Mutations in an antibody Fv modelled against Hungatella hathewayi lysozyme

The starting design was an antibody Fv whose heavy chain (HC) and light chain (LC) sat against strands and loops of a lysozyme from Hungatella hathewayi, possibly a single domain of it. Nothing was measured in the laboratory: structures and outcomes alike were computed.

Target: MNPEILRGTWERTETGIWKFRQTGGAYAVSRWGMVDGLWYYFDGEGRMLTGWQYINHQWYYLCTVEDTKIKINLKEGAMATGWHFDSAYQAWFYLGTDGAMAVGQREIDGKRYYFNPESDGTKGALQKEEEIL

Starting design: VH: EVQLQESGPSLVKPSQTLSLTCSVTGDSSTLFVWSWIRKFPGNKLEYMGYILLNGDTFYHPSLKSRISITRDTSKNQYYLQLNSVTTEDTATYYCASTGFKVWGAGTTVTVSS VL: DIVLTQSPATLSVTPGDSVSLSCRASQSVSSFLHWYQQKSHESPRLLIKYASYSVSGIPSRFSGSGSGTDFTLSINSVETEDFGMYFCQQLKKAPTTFGGGTKLEIK

Predicted structure:
């Protein structure tokens, strides 16, 4: 992912949508970009995406404004990594270090987990936790 | 299978604290979130909040100043505390878990002088 | 808070009739809507999850449809054990909220 670091300024539309104007004047569009150490995704119209997003055949969770009201230090639009509880699903999800949503069996911190691999409306939701022998 | 059961006083005086326990029996390896819901006279349901296995909580904004949800994972018990109750807190209280598929039987609490 | 409006408030039917219960949200909840049955002196029973997904152990005569703001629970050929209260619940936006219910009663 070269060159991944974006330089420029954040701009907010009147409707509250964020865009990133790069040095040189063009908005970041249709891409991931790292700004201040955090990953963001911009659609074809330059809009910073939030929430669950299907990008290049993988699910990601991008911090919502509602998330920033609950947890200190979250940035709207920033790609989540690690454990994420989603109250709409009433379930835990795990986002890898690359942000991709885990499915199936995973070993995390010495425990085995099973995340729903089925596209039944709850893909990626934690279904079971087991000890590792 | 897993079962949830609420317990606590059936009568509480106004201005006191309502304390309820949700006891979990059976295999809970598939349960990760515990919610409290109440049903008022007249069949109105209100979501009160949840606690997660890691201890994180969410509280309904209208209750946030009076509510506490806690847990004791060693006993498989989850607790509701509602401070400064009034007669408007009279309801049947339920605990429910992951996905709202598993509910306790409910416990009716009357707040009266 | 998202308000869920259920209609009709009461629905009187004869066993064998097919019925539809309505739930309307004050704003879009996408497909994050559950349906419950509650009989007297019982806890709620989850019937349909995420607008249209079946729940294990629920008779196939129960089905759900809709997305956005308008949702329907359908019961094909109502049986005597189906009489009771029916509630919808949205999970899209915290706090999750419930509709006021529809009472299904024998005619």
């Amino acid at each position: 992912m070269n060159p991944e670091i974006l330089r420029g300024t954040w701009e907010r539309t009147e409707t509250g949508i964020w865009k990133f104007r790069q040095t040189g004047g063009a908005y970041a569009v249709s891409r991931w970009g790292m700004v201040d150490g955090l990953w963001y995704y911009f659609d074809g119209e330059g809009r910073m995406l939030t929430g669950w997003q299907y990008i290049n055949h993988q699910w990601y969770y991008l911090c919502t404004v509602e998330d920033t009201k609950i947890k200190i230090n979250l940035k709207e639009g920033a790609m989540a990594t690690g454990w994420h509880f989603d109250s709409a699903y009433q379930a835990w999800f795990y986002l890898g270090t690359d942000g991709a949503m885990a499915v199936g069996q995973r070993e995390i911190d010495g425990k085995r987990y099973y995340f729903n691999p089925e596209s039944d409306g709850t893909k990626g939701a934690l279904q079971k936790e087991e000890e590792i022998l | 299978e897993v079962q949830l059961q609420e317990s606590g006083p059936s009568l509480v005086k106004p201005s006191q604290t309502l304390s309820l326990t949700c006891s979990v029996t059976g295999d809970s390896s598939t349960l990760f979130v515990w919610s409290w819901i109440r049903k008022f006279p007249g069949n109105k349901l209100e979501y009160m909040g949840y606690i997660l296995l890691n201890g994180d909580t969410f509280y309904h904004p209208s209750l946030k100043s009076r509510i506490s949800i806690t847990r004791d994972t060693s006993k498989n018990q989850y607790y509701l505390q509602l401070n400064s109750v009034t007669t408007e807190d009279t309801a049947t209280y339920y605990c429910a878990s992951t996905g709202f598929k598993v509910w306790g039987a409910g416990t009716t609490v009357t707040v009266s002088s | 808070d998202i308000v869920l409006t259920q209609s009709p408030a009461t629905l009187s039917v004869t066993p064998g009739d097919s019925v539809s219960l309505s739930c309307r949200a004050s704003q879009s909840v996408s497909s994050f809507l559950h349906w419950y049955q509650q009989k007297s002196h019982e806890s709620p029973r989850l019937l349909i999850k995420y607008a249209s997904y079946s729940v294990s152990g629920i008779p196939s005569r129960f089905s759900g449809s809709g997305s956005g703001t308008d949702f329907t629970l359908s019961i094909n050929s109502v049986e005597t054990e189906d009489f009771g209260m029916y509630f919808c619940q949205q999970l899209k936006k915290a706090p999750t909220t419930f509709g006021g219910g529809t009472k299904l009663e024998i005619k």

Numbering is sequential along each chain, and residues without an HC or LC label belong to the target. The HC covered the strands, with HC Phe32 lying across Trp92 and Leu126 to Glu129, and neighbouring side chains meeting Phe85 and Gln90. The LC covered the loops at Ala88, Tyr89 and Asp120 to Thr122. Each mutant was built from and compared with the reference, the best design so far.

Mutant 1 combined HC Tyr50Lys/Gly99Asp with LC Tyr53Leu/Lys92Arg. HC Tyr50 had rested on Phe85 and LC Tyr53 on Asp120 and Gly121, while HC Gly99 grazed Gln90 and LC Lys92 grazed Ala88. Predicted binding was much weaker, and the mutant could not be placed reliably. Trading an aromatic ring for a charge beside the nonpolar Phe85 was one plausible cause.

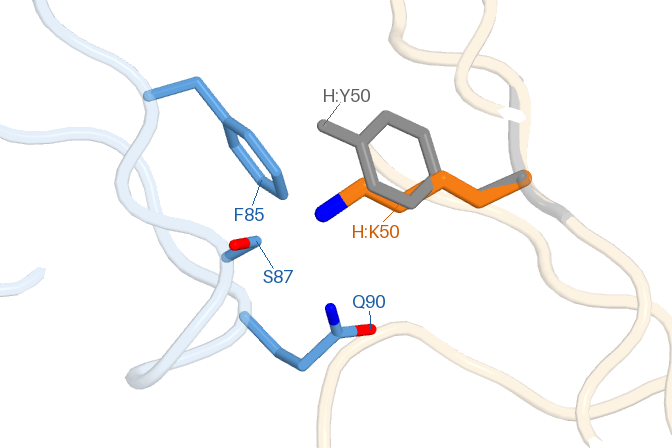
HC Tyr50Lys, overlaid on the reference pose near Phe85, Ser87 and Gln90, with the old side chain gray, the new one orange and target residues blue. Here and below, any dashes link polar atoms that lie close in one sampled model; a bond that most other predictions lack is treated as absent in the text.

Mutant 2 carried HC Asp56Ser and LC Ala94Leu, at positions without stable target contacts. Predicted binding was essentially unchanged. HC Ser56 stayed clear of the target, while the longer LC Leu94 reached Ser87, a contact that apparently added little here.

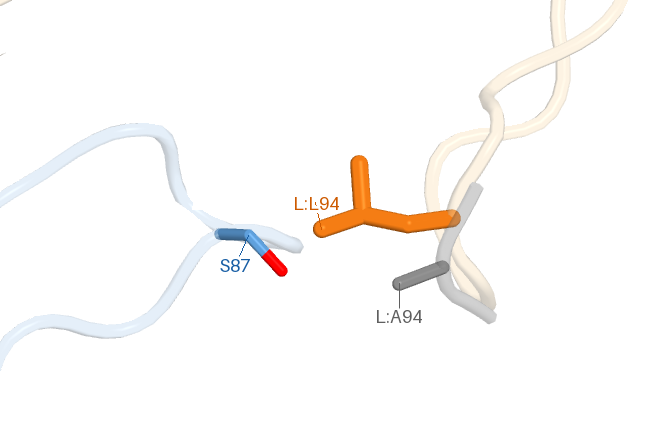
LC Ala94Leu beside Ser87.

In mutant 3, HC Val33Pro/Leu52Asn replaced two residues that lay against Phe85; the valine also met Gln90, and the leucine Trp92. The pair was predicted to impair binding severely, leaving no dependable pose. Proline may have distorted CDR-H1, and a polar amide was probably a poor partner for two aromatic rings.

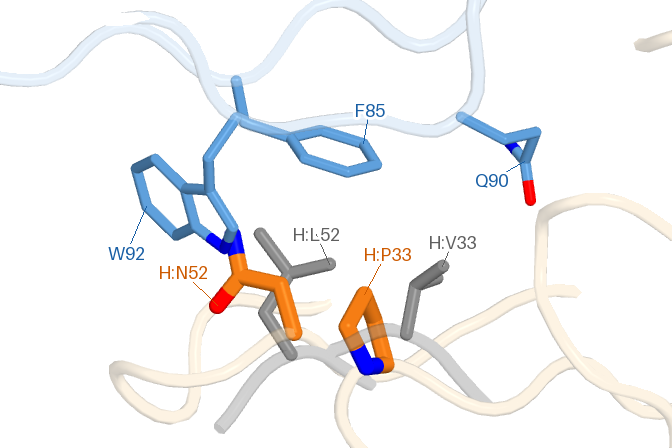
HC Val33Pro/Leu52Asn, overlaid on the reference pose with Phe85, Gln90 and Trp92.

Mutant 4 was HC Ser29Trp/Phe32Ile/Tyr50Gln/Thr98Asn. HC Phe32 had spanned Trp92 and Leu126 to Glu129, and HC Tyr50 had covered Phe85, whereas HC Ser29 only brushed Gln127 to Glu129 and HC Thr98 brushed Gln90. Predicted binding was weaker, with an uncertain pose. Removing two flat rings likely cost packing, although the other mutations could have contributed.

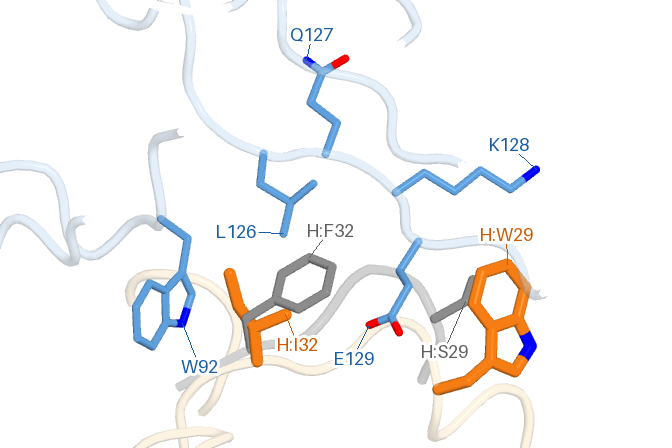
HC Phe32Ile and HC Ser29Trp with Trp92 and Leu126 to Glu129.

Mutant 5, HC Ser29Gln/Phe32Tyr/Val33Trp/Leu52Ile, altered the residues facing Phe85, Gln90, Trp92 and the strand around Lys128. A large loss of binding was predicted, and no reliable complex emerged. The new side chains at HC 32, 33 and 52 could all still pack against nonpolar surfaces, so shape may have mattered, especially the bulk of tryptophan in place of valine.

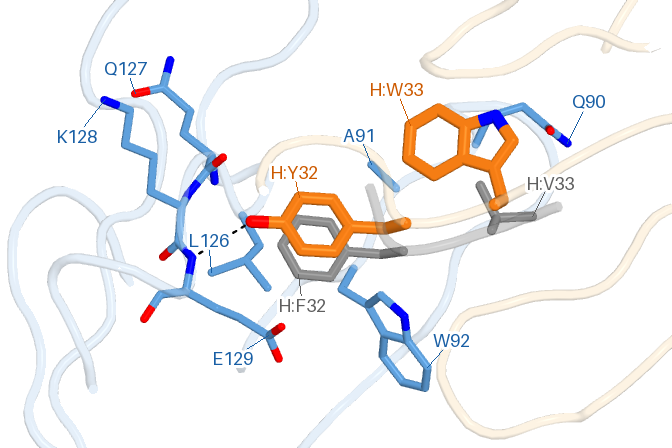
HC Phe32Tyr/Val33Trp with Gln90 to Trp92 and Leu126 to Glu129.

Mutant 6 joined HC Ser29Arg/Phe32Ala/Gly99Ser to LC Phe32Leu. HC Phe32 had covered the Trp92 patch and LC Phe32 had lain on Ala88 and Tyr89; the other two residues made only glancing contacts. These mutations were predicted to impair binding, and the pose became unclear. Alanine at HC 32 probably left much of the patch uncovered.

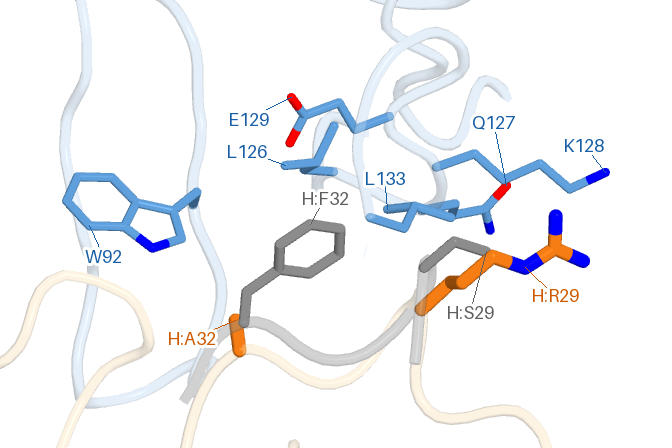
HC Phe32Ala and HC Ser29Arg with Trp92, Leu126 to Glu129 and Leu133.

Mutant 7 comprised HC Ser29Val/Tyr50Pro and LC Phe32Leu/Tyr53Arg. The original residues had met, in order, Gln127 to Glu129 (lightly), Phe85, the Ala88 loop and the Asp120 loop. Predicted binding fell sharply, without a trustworthy pose. Proline at HC 50 removed a ring and may have disrupted its own strand, masking any attraction between the new arginine and Asp120.

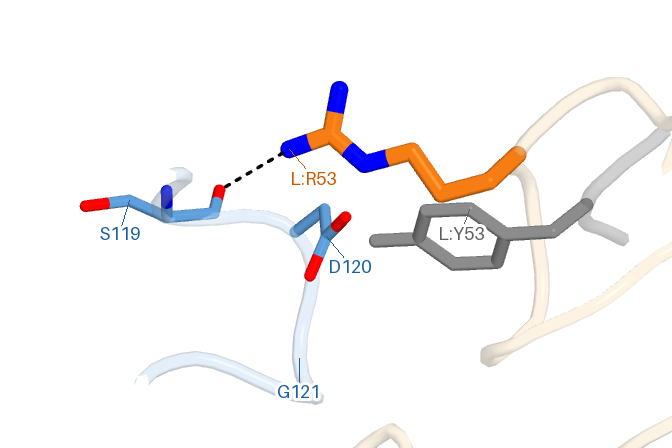
LC Tyr53Arg beside Ser119, Asp120 and Gly121.

Mutant 8 introduced HC Thr30Ser/Leu53Asn. The threonine had skimmed Gln127, and the leucine had no lasting contact. Predicted binding was much stronger, and this mutant became the reference. HC Ser30 still only skimmed Gln127, but HC Asn53 formed a hydrogen bond to Trp92. A polar partner for a tryptophan already flanked by nonpolar side chains was the likelier explanation, though the two mutations came together.

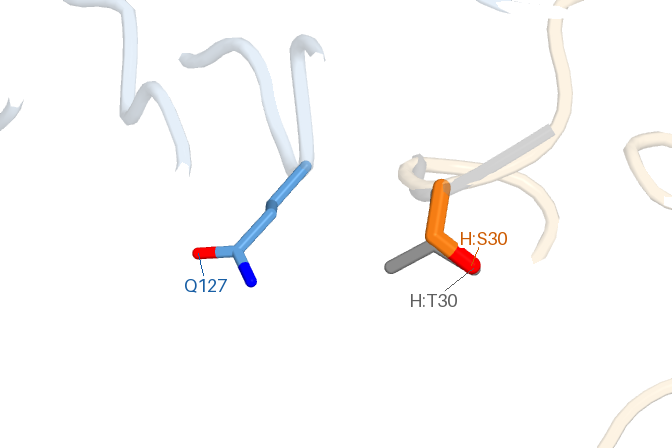
HC Thr30Ser beside Gln127.

Mutant 9 paired HC Ser30Ala/Val33Ala with LC Tyr53Trp/Leu91Ile. HC Ser30 had lain just within reach of Gln127, HC Val33 on Phe85 and Gln90, LC Tyr53 on Asp120 and Gly121, and LC Leu91 on Ala88. The set was predicted to impair binding greatly, and its placement was unresolved. A gap at HC 33, or a poor fit of the reshaped LC side chains, could have been responsible.

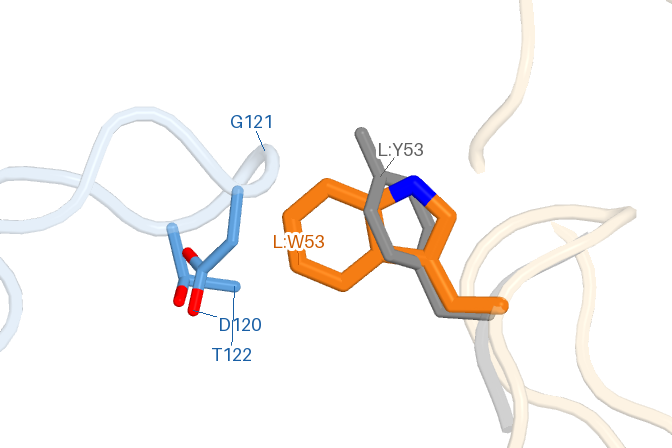
LC Tyr53Trp, overlaid on the reference pose beside Asp120, Gly121 and Thr122.

In mutant 10, HC Ser30Thr restored the original residue near Gln127, and LC Lys93Asn changed one with no stable contact. Predicted binding stayed about level, and the reference was retained. HC Thr30 now leaned on Lys128, HC Ser29 gained a backbone hydrogen bond with Glu129, and LC Asn93 stayed off the target. Since reverting HC 30 had no evident cost, HC Asn53 probably accounted for the gain in mutant 8.

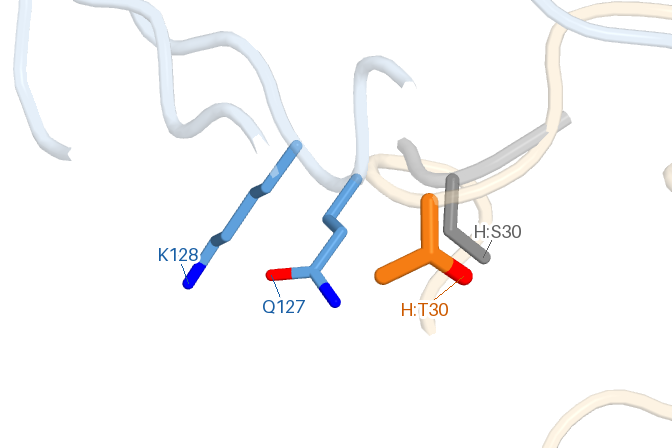
HC Ser30Thr with Gln127 and Lys128.

Mutant 11 contained HC Phe32Leu/Leu52Ser/Asn54Lys and LC Lys93Gln. All three original HC residues had touched Trp92, with HC Phe32 also reaching Leu126 to Glu129 and HC Leu52 reaching Phe85; LC Lys93 had no contact. Binding was predicted to be far weaker, and no pose was convincing. Shrinking two nonpolar side chains and adding a charge likely undid the packing around Trp92.

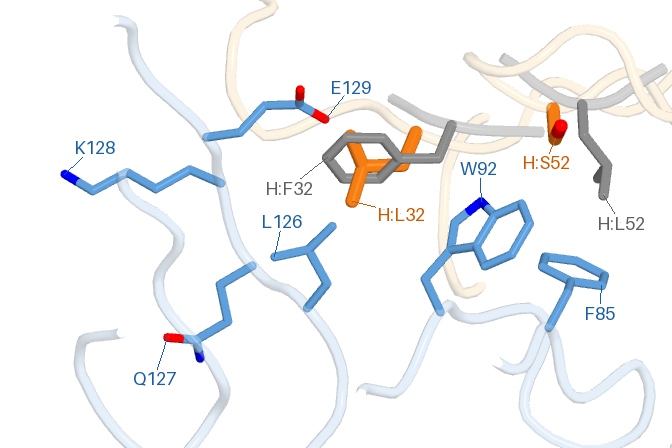
HC Phe32Leu/Leu52Ser with Phe85, Trp92 and Leu126 to Glu129.

Mutant 12 brought together HC Gly99Gln and LC Lys93Tyr/Ala94Leu/Thr96Phe. The glycine had grazed Gln90, and the LC residues had made no persistent contacts. The combination was predicted to improve binding and became the reference. HC Gln99 settled against Gln90, LC Leu94 against Ser87, and LC Phe96 against both, while LC Tyr93 remained off the target. LC Tyr50 also gained a hydrogen bond to the Ala88 backbone. Longer side chains seemed to fill unused space around this loop. LC Ala94Leu had made the same contact in mutant 2 without benefit, which pointed toward the other mutations or their joint effect.

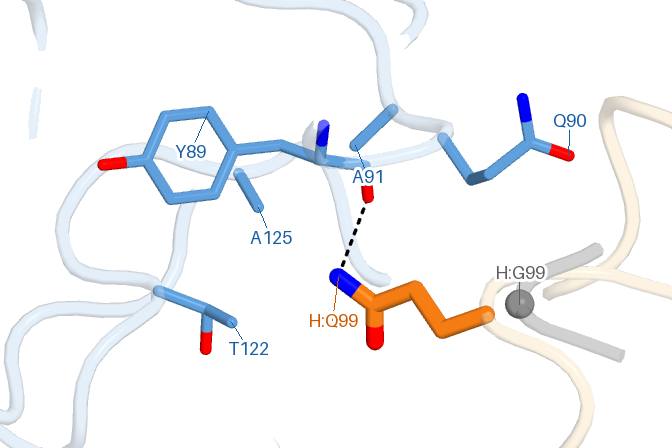
HC Gly99Gln with Tyr89, Gln90, Ala91, Thr122 and Ala125.

Mutant 13 consisted of HC Ser29Tyr/Asn53Glu and LC Tyr53Thr/Leu91Tyr. By then HC Ser29 lay against Lys128 and shared a backbone hydrogen bond with Glu129. HC Asn53 bonded to Trp92, LC Tyr53 covered Asp120 and Gly121, and LC Leu91 met Ala88. Predicted binding was markedly weaker, with no settled pose. The new tyrosines may have crowded close contacts, and the glutamate may have failed to reproduce the bond to Trp92.

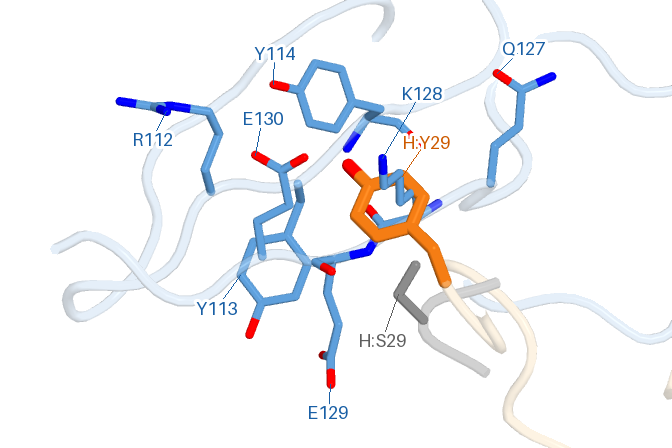
HC Ser29Tyr, overlaid on the reference pose with Arg112 to Tyr114 and Gln127 to Glu130.

Mutant 14 had HC Asp27Thr, at a position away from the target, and LC Tyr53Glu, which replaced the ring over Asp120 and Gly121. This pair was predicted to impair binding. HC Thr27 made no stable contact, LC Glu53 only brushed Asp120, and HC Phe32 lost touch with Gln127. Lost ring packing and repulsion between the two acidic side chains were the likely causes.

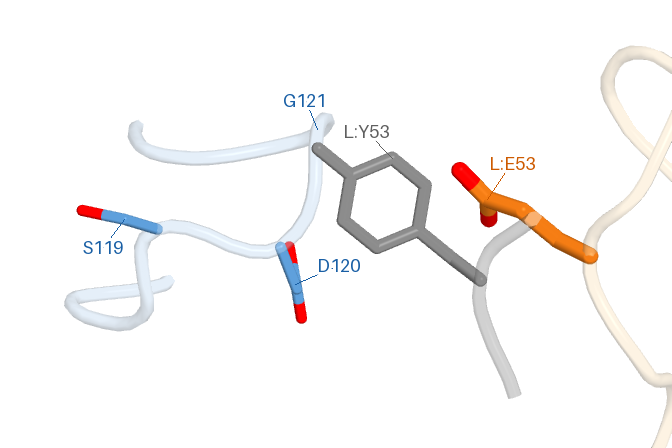
LC Tyr53Glu beside Ser119, Asp120 and Gly121.

Mutant 15 combined HC Phe58Tyr/Thr98Ser with LC Ser30Gly/Phe32Leu. Of the original residues, only LC Phe32 held steady contacts, with Ala88 and Tyr89. Predicted binding was stronger, and the mutant became the reference. LC Leu32 kept both contacts, and the other new residues made none. LC Tyr50 lost its hydrogen bond to the Tyr89 backbone, and LC Phe96 left Gln90, so these changes did not explain the gain. The tolerance of LC Leu32 suggested that mutants 6 and 7 had suffered mainly from their other mutations.

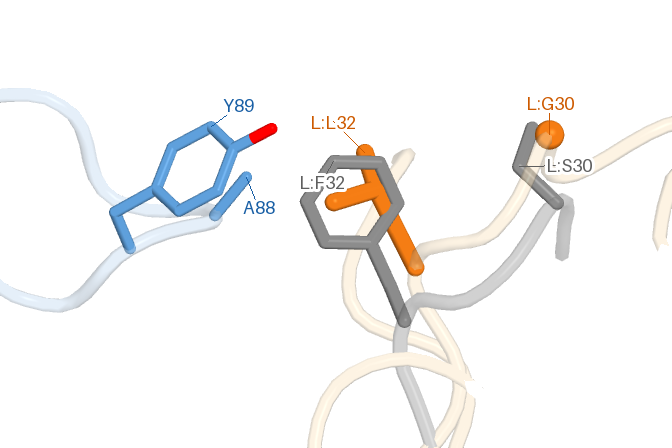
LC Phe32Leu and LC Ser30Gly with Ala88 and Tyr89.

Mutant 15 was the best design overall, with a confidently modelled interface and much stronger predicted binding than the start. It carried HC Thr30Ser/Leu53Asn/Phe58Tyr/Thr98Ser/Gly99Gln and LC Ser30Gly/Phe32Leu/Lys93Tyr/Ala94Leu/Thr96Phe. In its structure, HC Gln99 was hydrogen-bonded to the Tyr89 backbone, and the framework residue LC Lys49 formed a salt bridge with Asp120.

Final design: VH: EVQLQESGPSLVKPSQTLSLTCSVTGDSSSLFVWSWIRKFPGNKLEYMGYILNNGDTYYHPSLKSRISITRDTSKNQYYLQLNSVTTEDTATYYCASSQFKVWGAGTTVTVSS VL: DIVLTQSPATLSVTPGDSVSLSCRASQSVGSLLHWYQQKSHESPRLLIKYASYSVSGIPSRFSGSGSGTDFTLSINSVETEDFGMYFCQQLKYLPFTFGGGTKLEIK

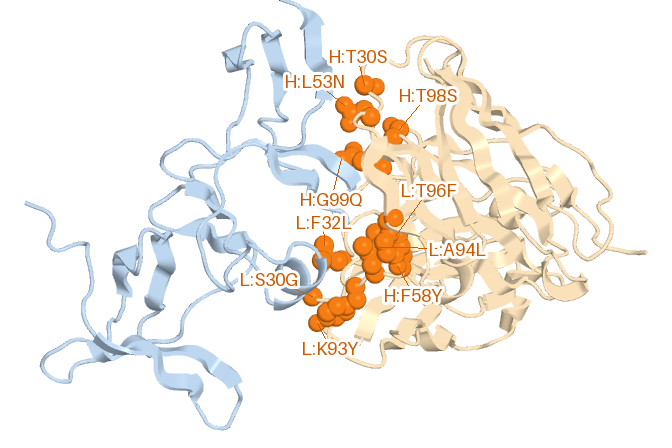
The whole final complex, with the target pale blue, the binder pale orange and side chains that differ from the start as orange spheres.

The predictions favored keeping the aromatic and nonpolar cover over Phe85 and Trp92, supplied by HC Phe32, Val33, Tyr50 and Leu52, with HC Phe100 on Gln90. They also favored LC Tyr53 over Asp120 and Gly121, a small residue at HC 29 and leucine at LC 91. Every mutant that altered HC 29, 32, 33, 50 or 52, or LC 53 or 91, had weaker predicted binding, although none tested these positions singly.

Gains came from building around that core. The clearest was associated with asparagine at HC 53, which hydrogen-bonded to Trp92. Glutamine at HC 99 and large nonpolar side chains at LC 94 and 96 were favored as a group along Ser87 to Gln90, and leucine sufficed at LC 32, beside LC Tyr50 on the Ala88 loop. The changes to avoid, by these predictions, were charges or prolines against the aromatic patch, marked changes of size within the core, and an acidic residue facing Asp120.